Designing a nanobody against a bacterial TfoX/Sxy family protein

An arginine projects from a strand of the target, a bacterial TfoX/Sxy family protein, placing a positive charge beside a largely hydrophobic patch. All structures and binding outcomes here come from computation, not measurement.

Target sequence: MNDLLAGLPALTHRRMFGAYGLYSAGRFFAIIDDGTLYLKADEALKEEFKEAGSIVFSYPMKDGEVATLNYWSLPEEALEDHELAKVWALKSIAIANPPKKR

Starting nanobody: QVQLQESGGGLVQAGGSLRLSCAASGSTDDINFVGWYRQAPGKLRELVAAILGGVILGYADSVKGRFTISRDNAKNTVYLQMNSLKAEDTAVYYCNADASGEYVVLQYWGQGTQVTVSS

The predicted pose of the binder on its target:
Amino acid sequence: MNDLLAGLPALTHRRMFGAYGLYSAGRFFAIIDDGTLYLKADEALKEEFKEAGSIVFSYPMKDGEVATLNYWSLPEEALEDHELAKVWALKSIAIANPPKKR
Amino acid sequence: QVQLQESGGGLVQAGGSLRLSCAASGSTDDINFVGWYRQAPGKLRELVAAILGGVILGYADSVKGRFTISRDNAKNTVYLQMNSLKAEDTAVYYCNADASGEYVVLQYWGQGTQVTVSS
């Protein structure tokens, strides 16, 4: 996972139980959960993920309900293609909210 | 700048309940992860529950089924509902948040609220 995203600017992470949140230059853009990388999307980018065969990050809740976040799995063709993986990651970084100035 | 303020701690009998609140103020739109940690005397601080947006990321095994984390975005407040409290839950409880800064990740901690569970 880290090798796949090597070269992104200021890549850092935060671990929360079995999940990791990823930042690039302070922008929160991805989650790693159970070994799967999920990338942040907006309404337009999620359609690109869907067309690539990606699945949405979901979390089971009580009573069988499922909660989702608009984060989508890295397409399989990018799992062995570092340059394509960076293309997807940079799209997600670009839509992440920029830090607000004081 | 984000400020976090915990409240709701106190002394409670074993088997009782408390609800902790973590109220966030300041630049709260930049907050990503929020977690509740606790630290008992002489022990390392441990993560108890975590939430990202509206999605619960998990609980420590020692509190599963007894504690529930939730978030009220309108009030910028994260809650920890603690039921069926045990003596081993006695600790200072801290709220922690990660926020996006300019080219950095900023972490904020509250001052802590004491929870004491008596037998």

Numbering is sequential along each chain, not by an antibody scheme. Initially that arginine, R14, meets the binder's F33, Y37, N96 and D98, while CDR2 covers much of the hydrophobic patch. Each variant makes replacements in the baseline, the top-ranked nanobody at that point, and is compared with it.

1. What follows from S to F at position 100 and G to T at 101? In CDR3, S100 hydrogen-bonds to the target's G26 backbone, and G101 grazes target A25, G26 and P99. The variant ranks lower and cannot be placed reliably on the target. Threonine may restrict a loop that needs glycine's flexibility.

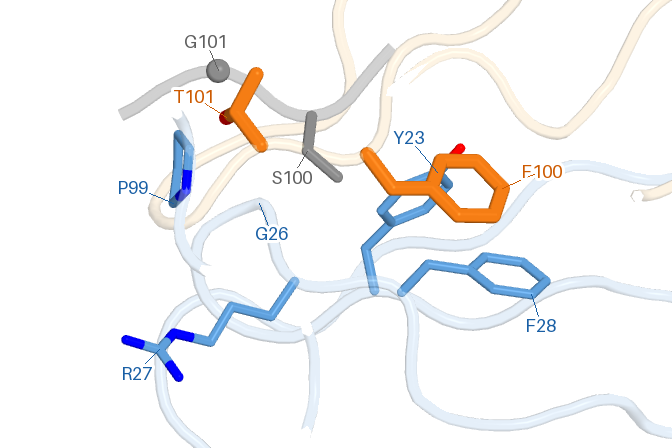
Positions 100 (S to F) and 101 (G to T) overlaid on the baseline pose, with old side chains gray, new ones orange and target residues, including G26 and R27, blue. The close-ups each come from a single predicted structure, whose polar contacts are dashed; the text goes by what most predictions agree on, which may be fewer bonds.

2. How about S to N at position 27, N to D at 32 and D to N at 98? S27 has no lasting contact, N32 meets target Y23 and F28, and D98 forms a salt bridge with target R14. This is a poorer predicted binder, with no dependable pose. Neutralizing D98 probably weakens its pairing with the arginine.

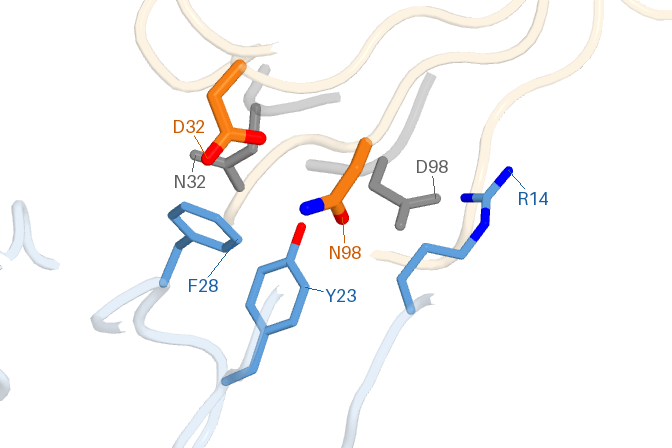
Positions 32 (N to D) and 98 (D to N) overlaid on the baseline pose, with target R14, Y23 and F28.

3. What do F to Y at position 33 and N to D at 96 do? F33 in CDR1 rests against target R14, M16, G21 and F28, while N96 hydrogen-bonds to R14. The pair is predicted to impair binding, and the pose becomes uncertain. Burying a new hydroxyl may be costly, as may adding an acid near the binder's D98.

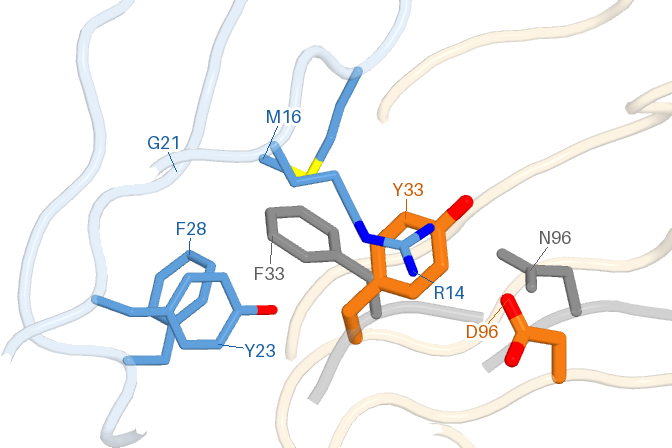
Positions 33 (F to Y) and 96 (N to D), with target R14, M16 and F28.

4. And L to W at position 52 with G to M at 101? L52 in CDR2 nestles among target F28, I31 and L69, whereas G101 only skims the surface. The design ranks lower, without a trustworthy pose. Tryptophan may overfill leucine's space, or losing glycine may be responsible.

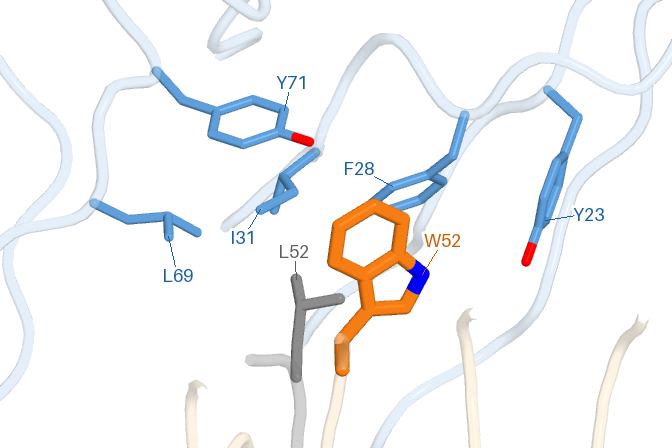
L to W at position 52, with target F28, I31 and L69.

5. What comes of A to I at position 50, G to A at 58 and D to E at 98? A50 lies against target M16 and F17, G58 brushes target F17 and Y59, and D98 pairs with target R14. A poorer predicted binder results, its placement unresolved. All three residues grow, so crowding is plausible.

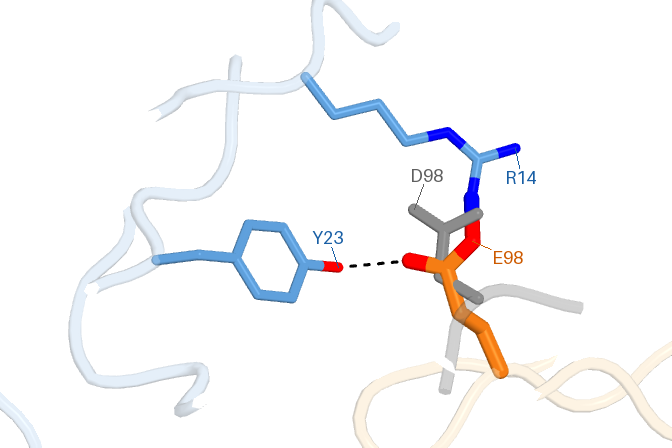
D to E at position 98, with target R14 and Y23.

6. How does G to L at position 53 fare with S to D at 100? G53 in CDR2 has no regular partner, and S100 bonds to the target's G26 backbone. The variant ranks far higher and becomes the baseline. L53 reaches target F28, L69 and Y71, as L52 leaves L69. D100 lies against target R27 and hydrogen-bonds to the F28 backbone, while G101 gains a backbone bond to target G26. Added hydrophobic burial and an acid beside arginine may both contribute.

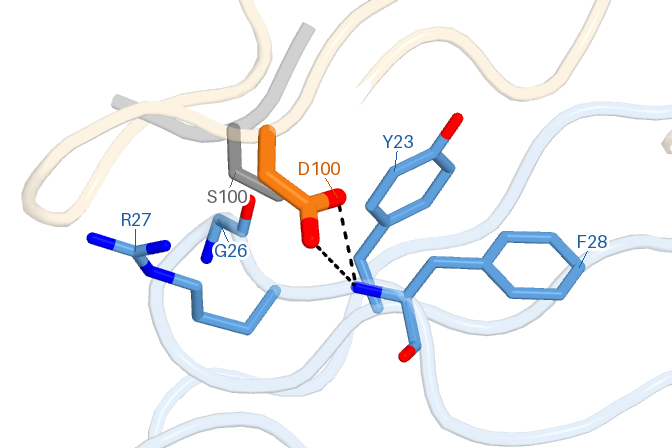
S to D at position 100, with target G26, R27 and F28.

7. What about F to W at position 33 and D to S at 100? F33 touches target R14, M16 and G21, and D100 engages target R27 and F28. These replacements are predicted to impair binding. W33 loses G21, S100 bonds to target G26 instead of F28, and G101 loses its backbone bond. Either the larger ring or the missing charge could be the cause.

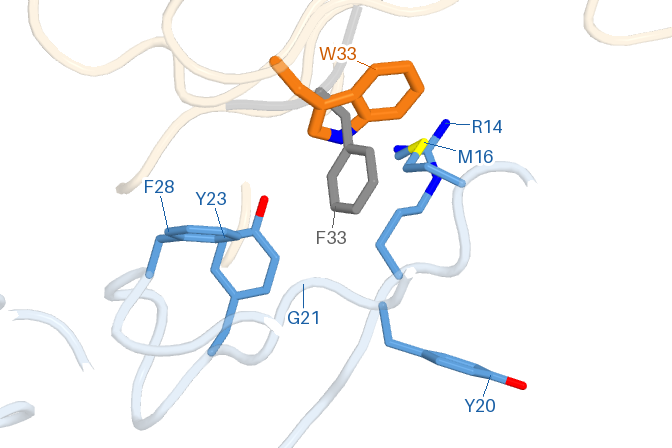
F to W at position 33, with target R14, M16 and G21.

8. Where do G to D at position 101 and V to G at 105 lead? The G101 backbone bonds to target G26 and R27, and V105 leans on target Y23. The result ranks lower. Both new residues make only faint contact, and D98 trades its salt bridge with target R14 for Y23, suggesting a less favorable CDR3 arrangement.

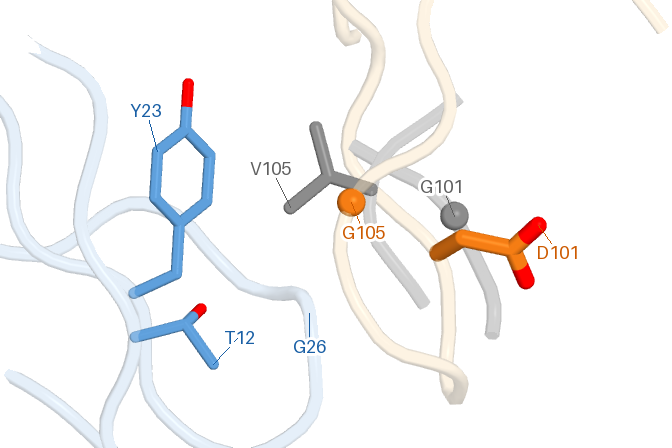
Positions 101 (G to D) and 105 (V to G), with target Y23 and G26.

9. What happens with D to G at position 30, L to R at 57 and D to Y at 100? D30 grazes target R27, L57 meets target F17, and D100 holds target R27 and F28. This better predicted binder becomes the baseline. G30 has no lasting contact, R57 skims target M16, and Y100 rests on target G26. The pose shifts, bringing L52 onto target M16 and G21, and I56 onto target F57. That reseating of CDR2 may explain the gain, which no single replacement can claim.

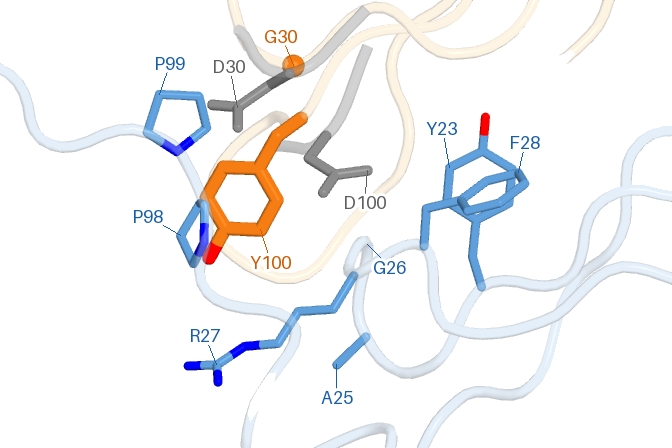
Positions 100 (D to Y) and 30 (D to G), with target G26, R27 and F28.

10. How do D to Q at position 98 and Y to M at 103 compare? D98 pairs with target R14 and hydrogen-bonds to Y23, while Y103 covers target A25. The variant ranks far lower, with no reliable pose. Glutamine cannot form a salt bridge, a likely source of the loss.

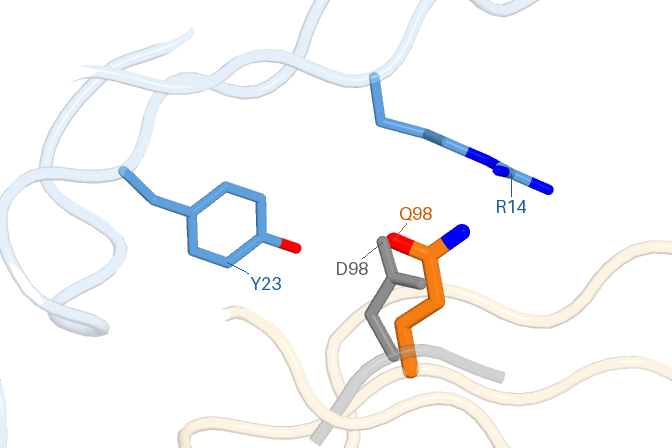
D to Q at position 98, with target R14 and Y23.

11. What of D to R at position 98 with Y to V at 100? D98 engages target R14 and Y23, and Y100 touches target G26. This is a much poorer predicted binder, and its position is uncertain. The new arginine would probably repel R14.

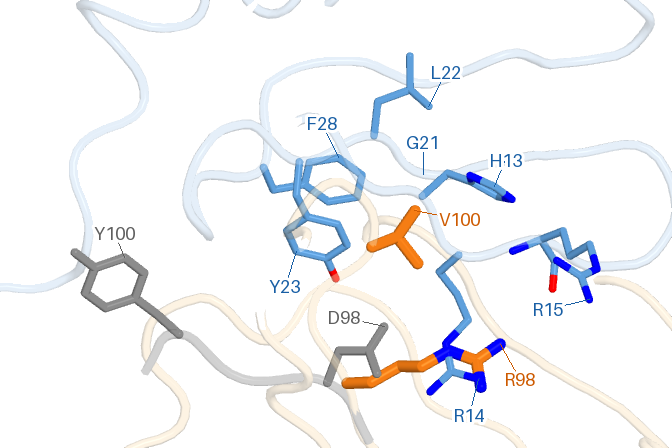
Positions 98 (D to R) and 100 (Y to V) overlaid on the baseline pose, with target R14, Y23 and F28.

12. What is the effect of R to Y at position 57 and Y to F at 103? R57 brushes target M16, and Y103 lies on target A25. The pair ranks lower. Y57 remains marginal and F103 loosens from A25, although L47 gains target M16 and V105 gains G26. These mixed changes offer no clear explanation.

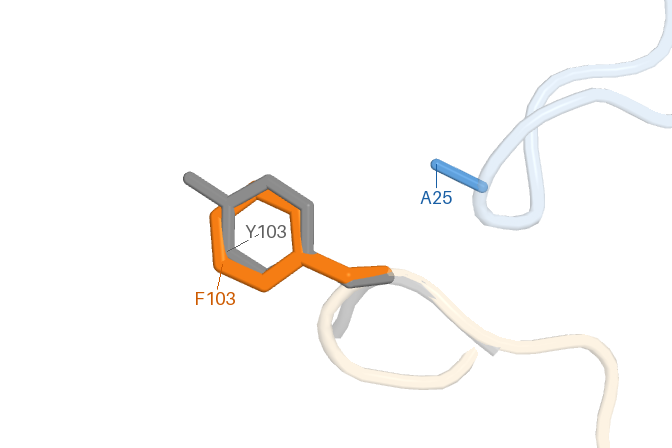
Y to F at position 103, with target A25.

13. How about G to S at position 30, F to L at 33 and Y to L at 59? G30 lacks a regular partner, F33 contacts target R14 and M16, and the binder's Y59 skims target F17. Together they are predicted to impair binding. Those contacts persist, but CDR3 loses a hydrogen bond to target Y23 and side-chain support at A25 and G26, despite regaining a backbone bond to G26. Phenylalanine may help position that loop.

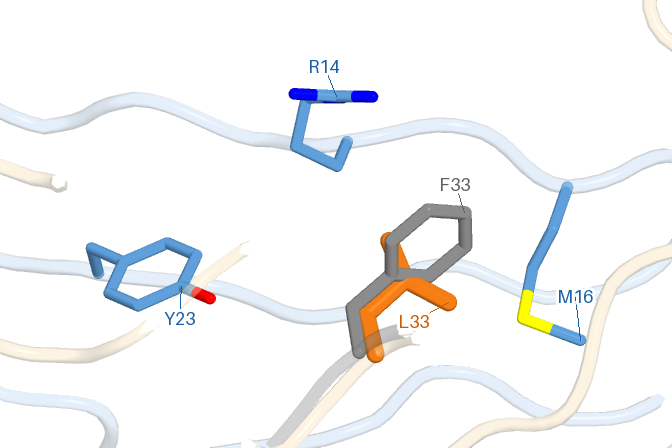
F to L at position 33, with target R14, M16 and Y23.

14. What do G to R at position 30, Y to R at 100 and V to L at 104 bring? G30 is unengaged, Y100 meets target G26, and V104 grazes target A25 and G26. They give a poorer predicted binder. R30 and L104 make only glancing contact, Y103 leaves A25, and R100 sits against target G26 and R27, where like charges probably repel.

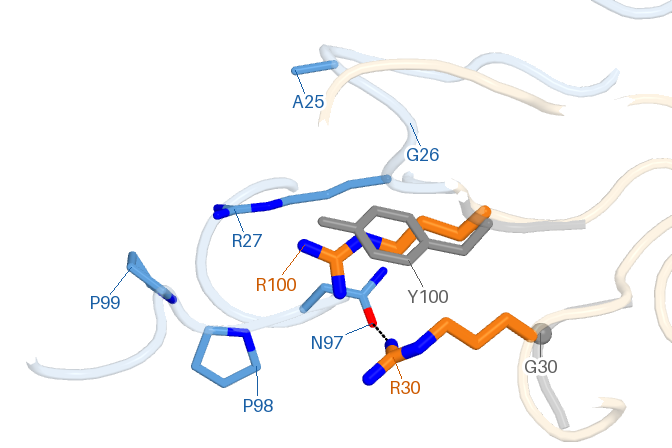
Positions 100 (Y to R) and 30 (G to R), with target G26, R27 and N97.

15. And Y to D at both positions 100 and 103? These tyrosines rest on target G26 and A25, respectively. The change is predicted to improve binding and is carried forward. D100 regains target R27 and the F28 backbone, while G101 and D103 bond backbone to backbone with G26 and A25. N32 replaces D98 in hydrogen-bonding to target Y23. Complementary charge and better backbone pairing plausibly account for the gain.

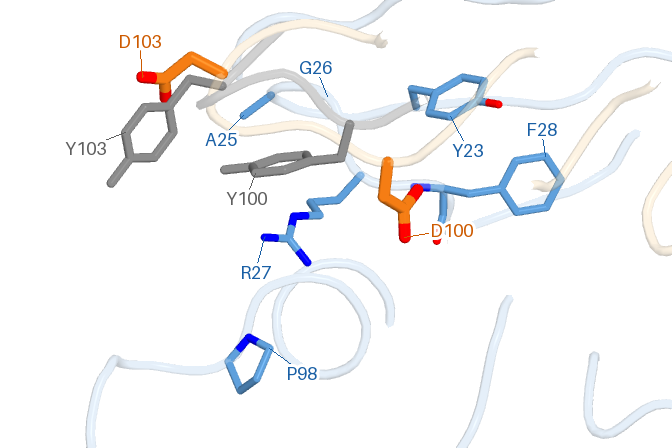
Y to D at positions 100 and 103, with target A25, G26, R27 and F28.

16. What follows from V to W at position 55, N to Y at 96 and D to F at 100? V55 touches target Y59 and L69, N96 bonds to target R14, and D100 engages target R27 and F28. The variant ranks far lower and has no credible placement. Three new aromatic side chains may crowd the interface while displacing polar bonds.

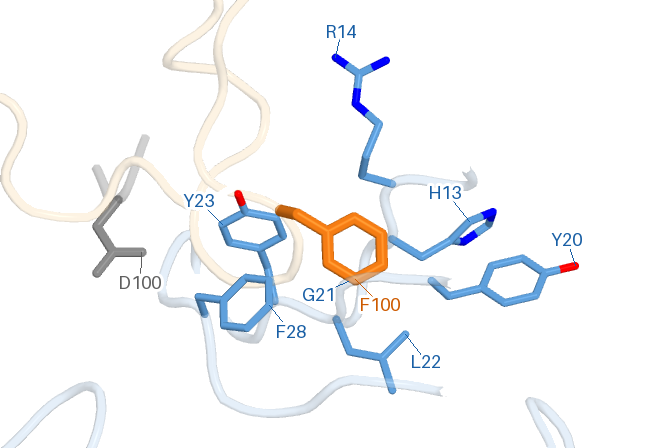
D to F at position 100 overlaid on the baseline pose, with target R14, Y23 and F28.

17. How do I to Q at position 51, G to K at 58 and A to P at 99 fare? All touch the target lightly: I51 at M16, G58 at M16 and F17, and A99 at Y23 and G26. They are predicted to impair binding greatly. K58 meets target M16, F17 and A19 and forms a salt bridge with D33, but Q51 stays marginal and P99 disengages. D100 loses target R27 and F28, and D98 takes over N32's bond to target Y23. Proline may distort CDR3 enough to outweigh the new contacts.

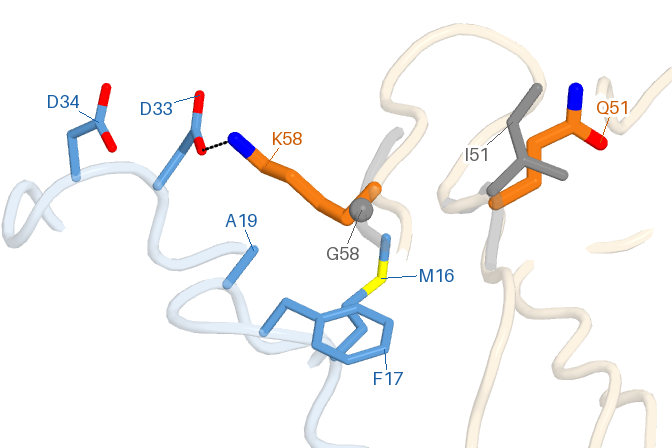
Positions 58 (G to K) and 51 (I to Q), with target M16, F17 and D33.

The best design is variant 15, which ranks far higher than the start and has a confidently modelled interface. It carries D to G at position 30, G to L at 53, L to R at 57, S to D at 100 and Y to D at 103.

Final nanobody: QVQLQESGGGLVQAGGSLRLSCAASGSTDGINFVGWYRQAPGKLRELVAAILLGVIRGYADSVKGRFTISRDNAKNTVYLQMNSLKAEDTAVYYCNADADGEDVVLQYWGQGTQVTVSS

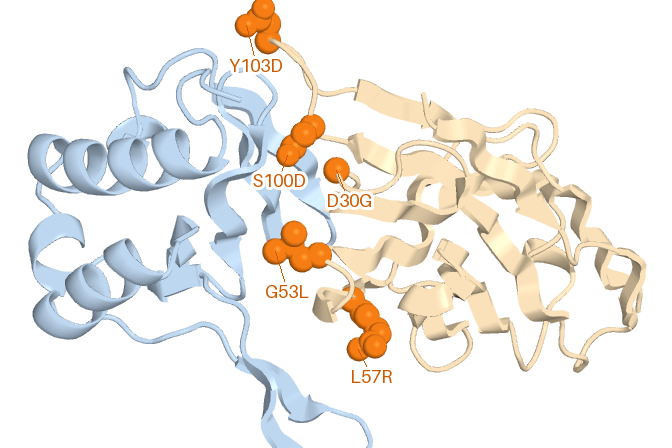
The final complex, with the target pale blue, the binder pale orange and side chains differing from the start as orange spheres.

What does this target want from a binder? Replacements always come in groups here, so individual roles are inferred. Around target R14, the predictions favor aspartate at binder position 98, hydrogen-bonding partners at 37 and 96, and phenylalanine at 33. Over target M16, F28, I31 and L69, they favor aliphatic CDR2 side chains: small at 50, leucine at 52 and 53, and branched at 55 and 56.

Along target A25 to F28, they favor backbone hydrogen bonds from CDR3, with glycine at 101 and aspartates at 100 and 103, although tyrosine at 100 is also accommodated. Binder N32 and V105 flank target Y23. The predictions argue against replacing D98, placing positive charge beside either target arginine, adding bulk at 50 or 52, and gaining contacts elsewhere at the expense of CDR3's fit.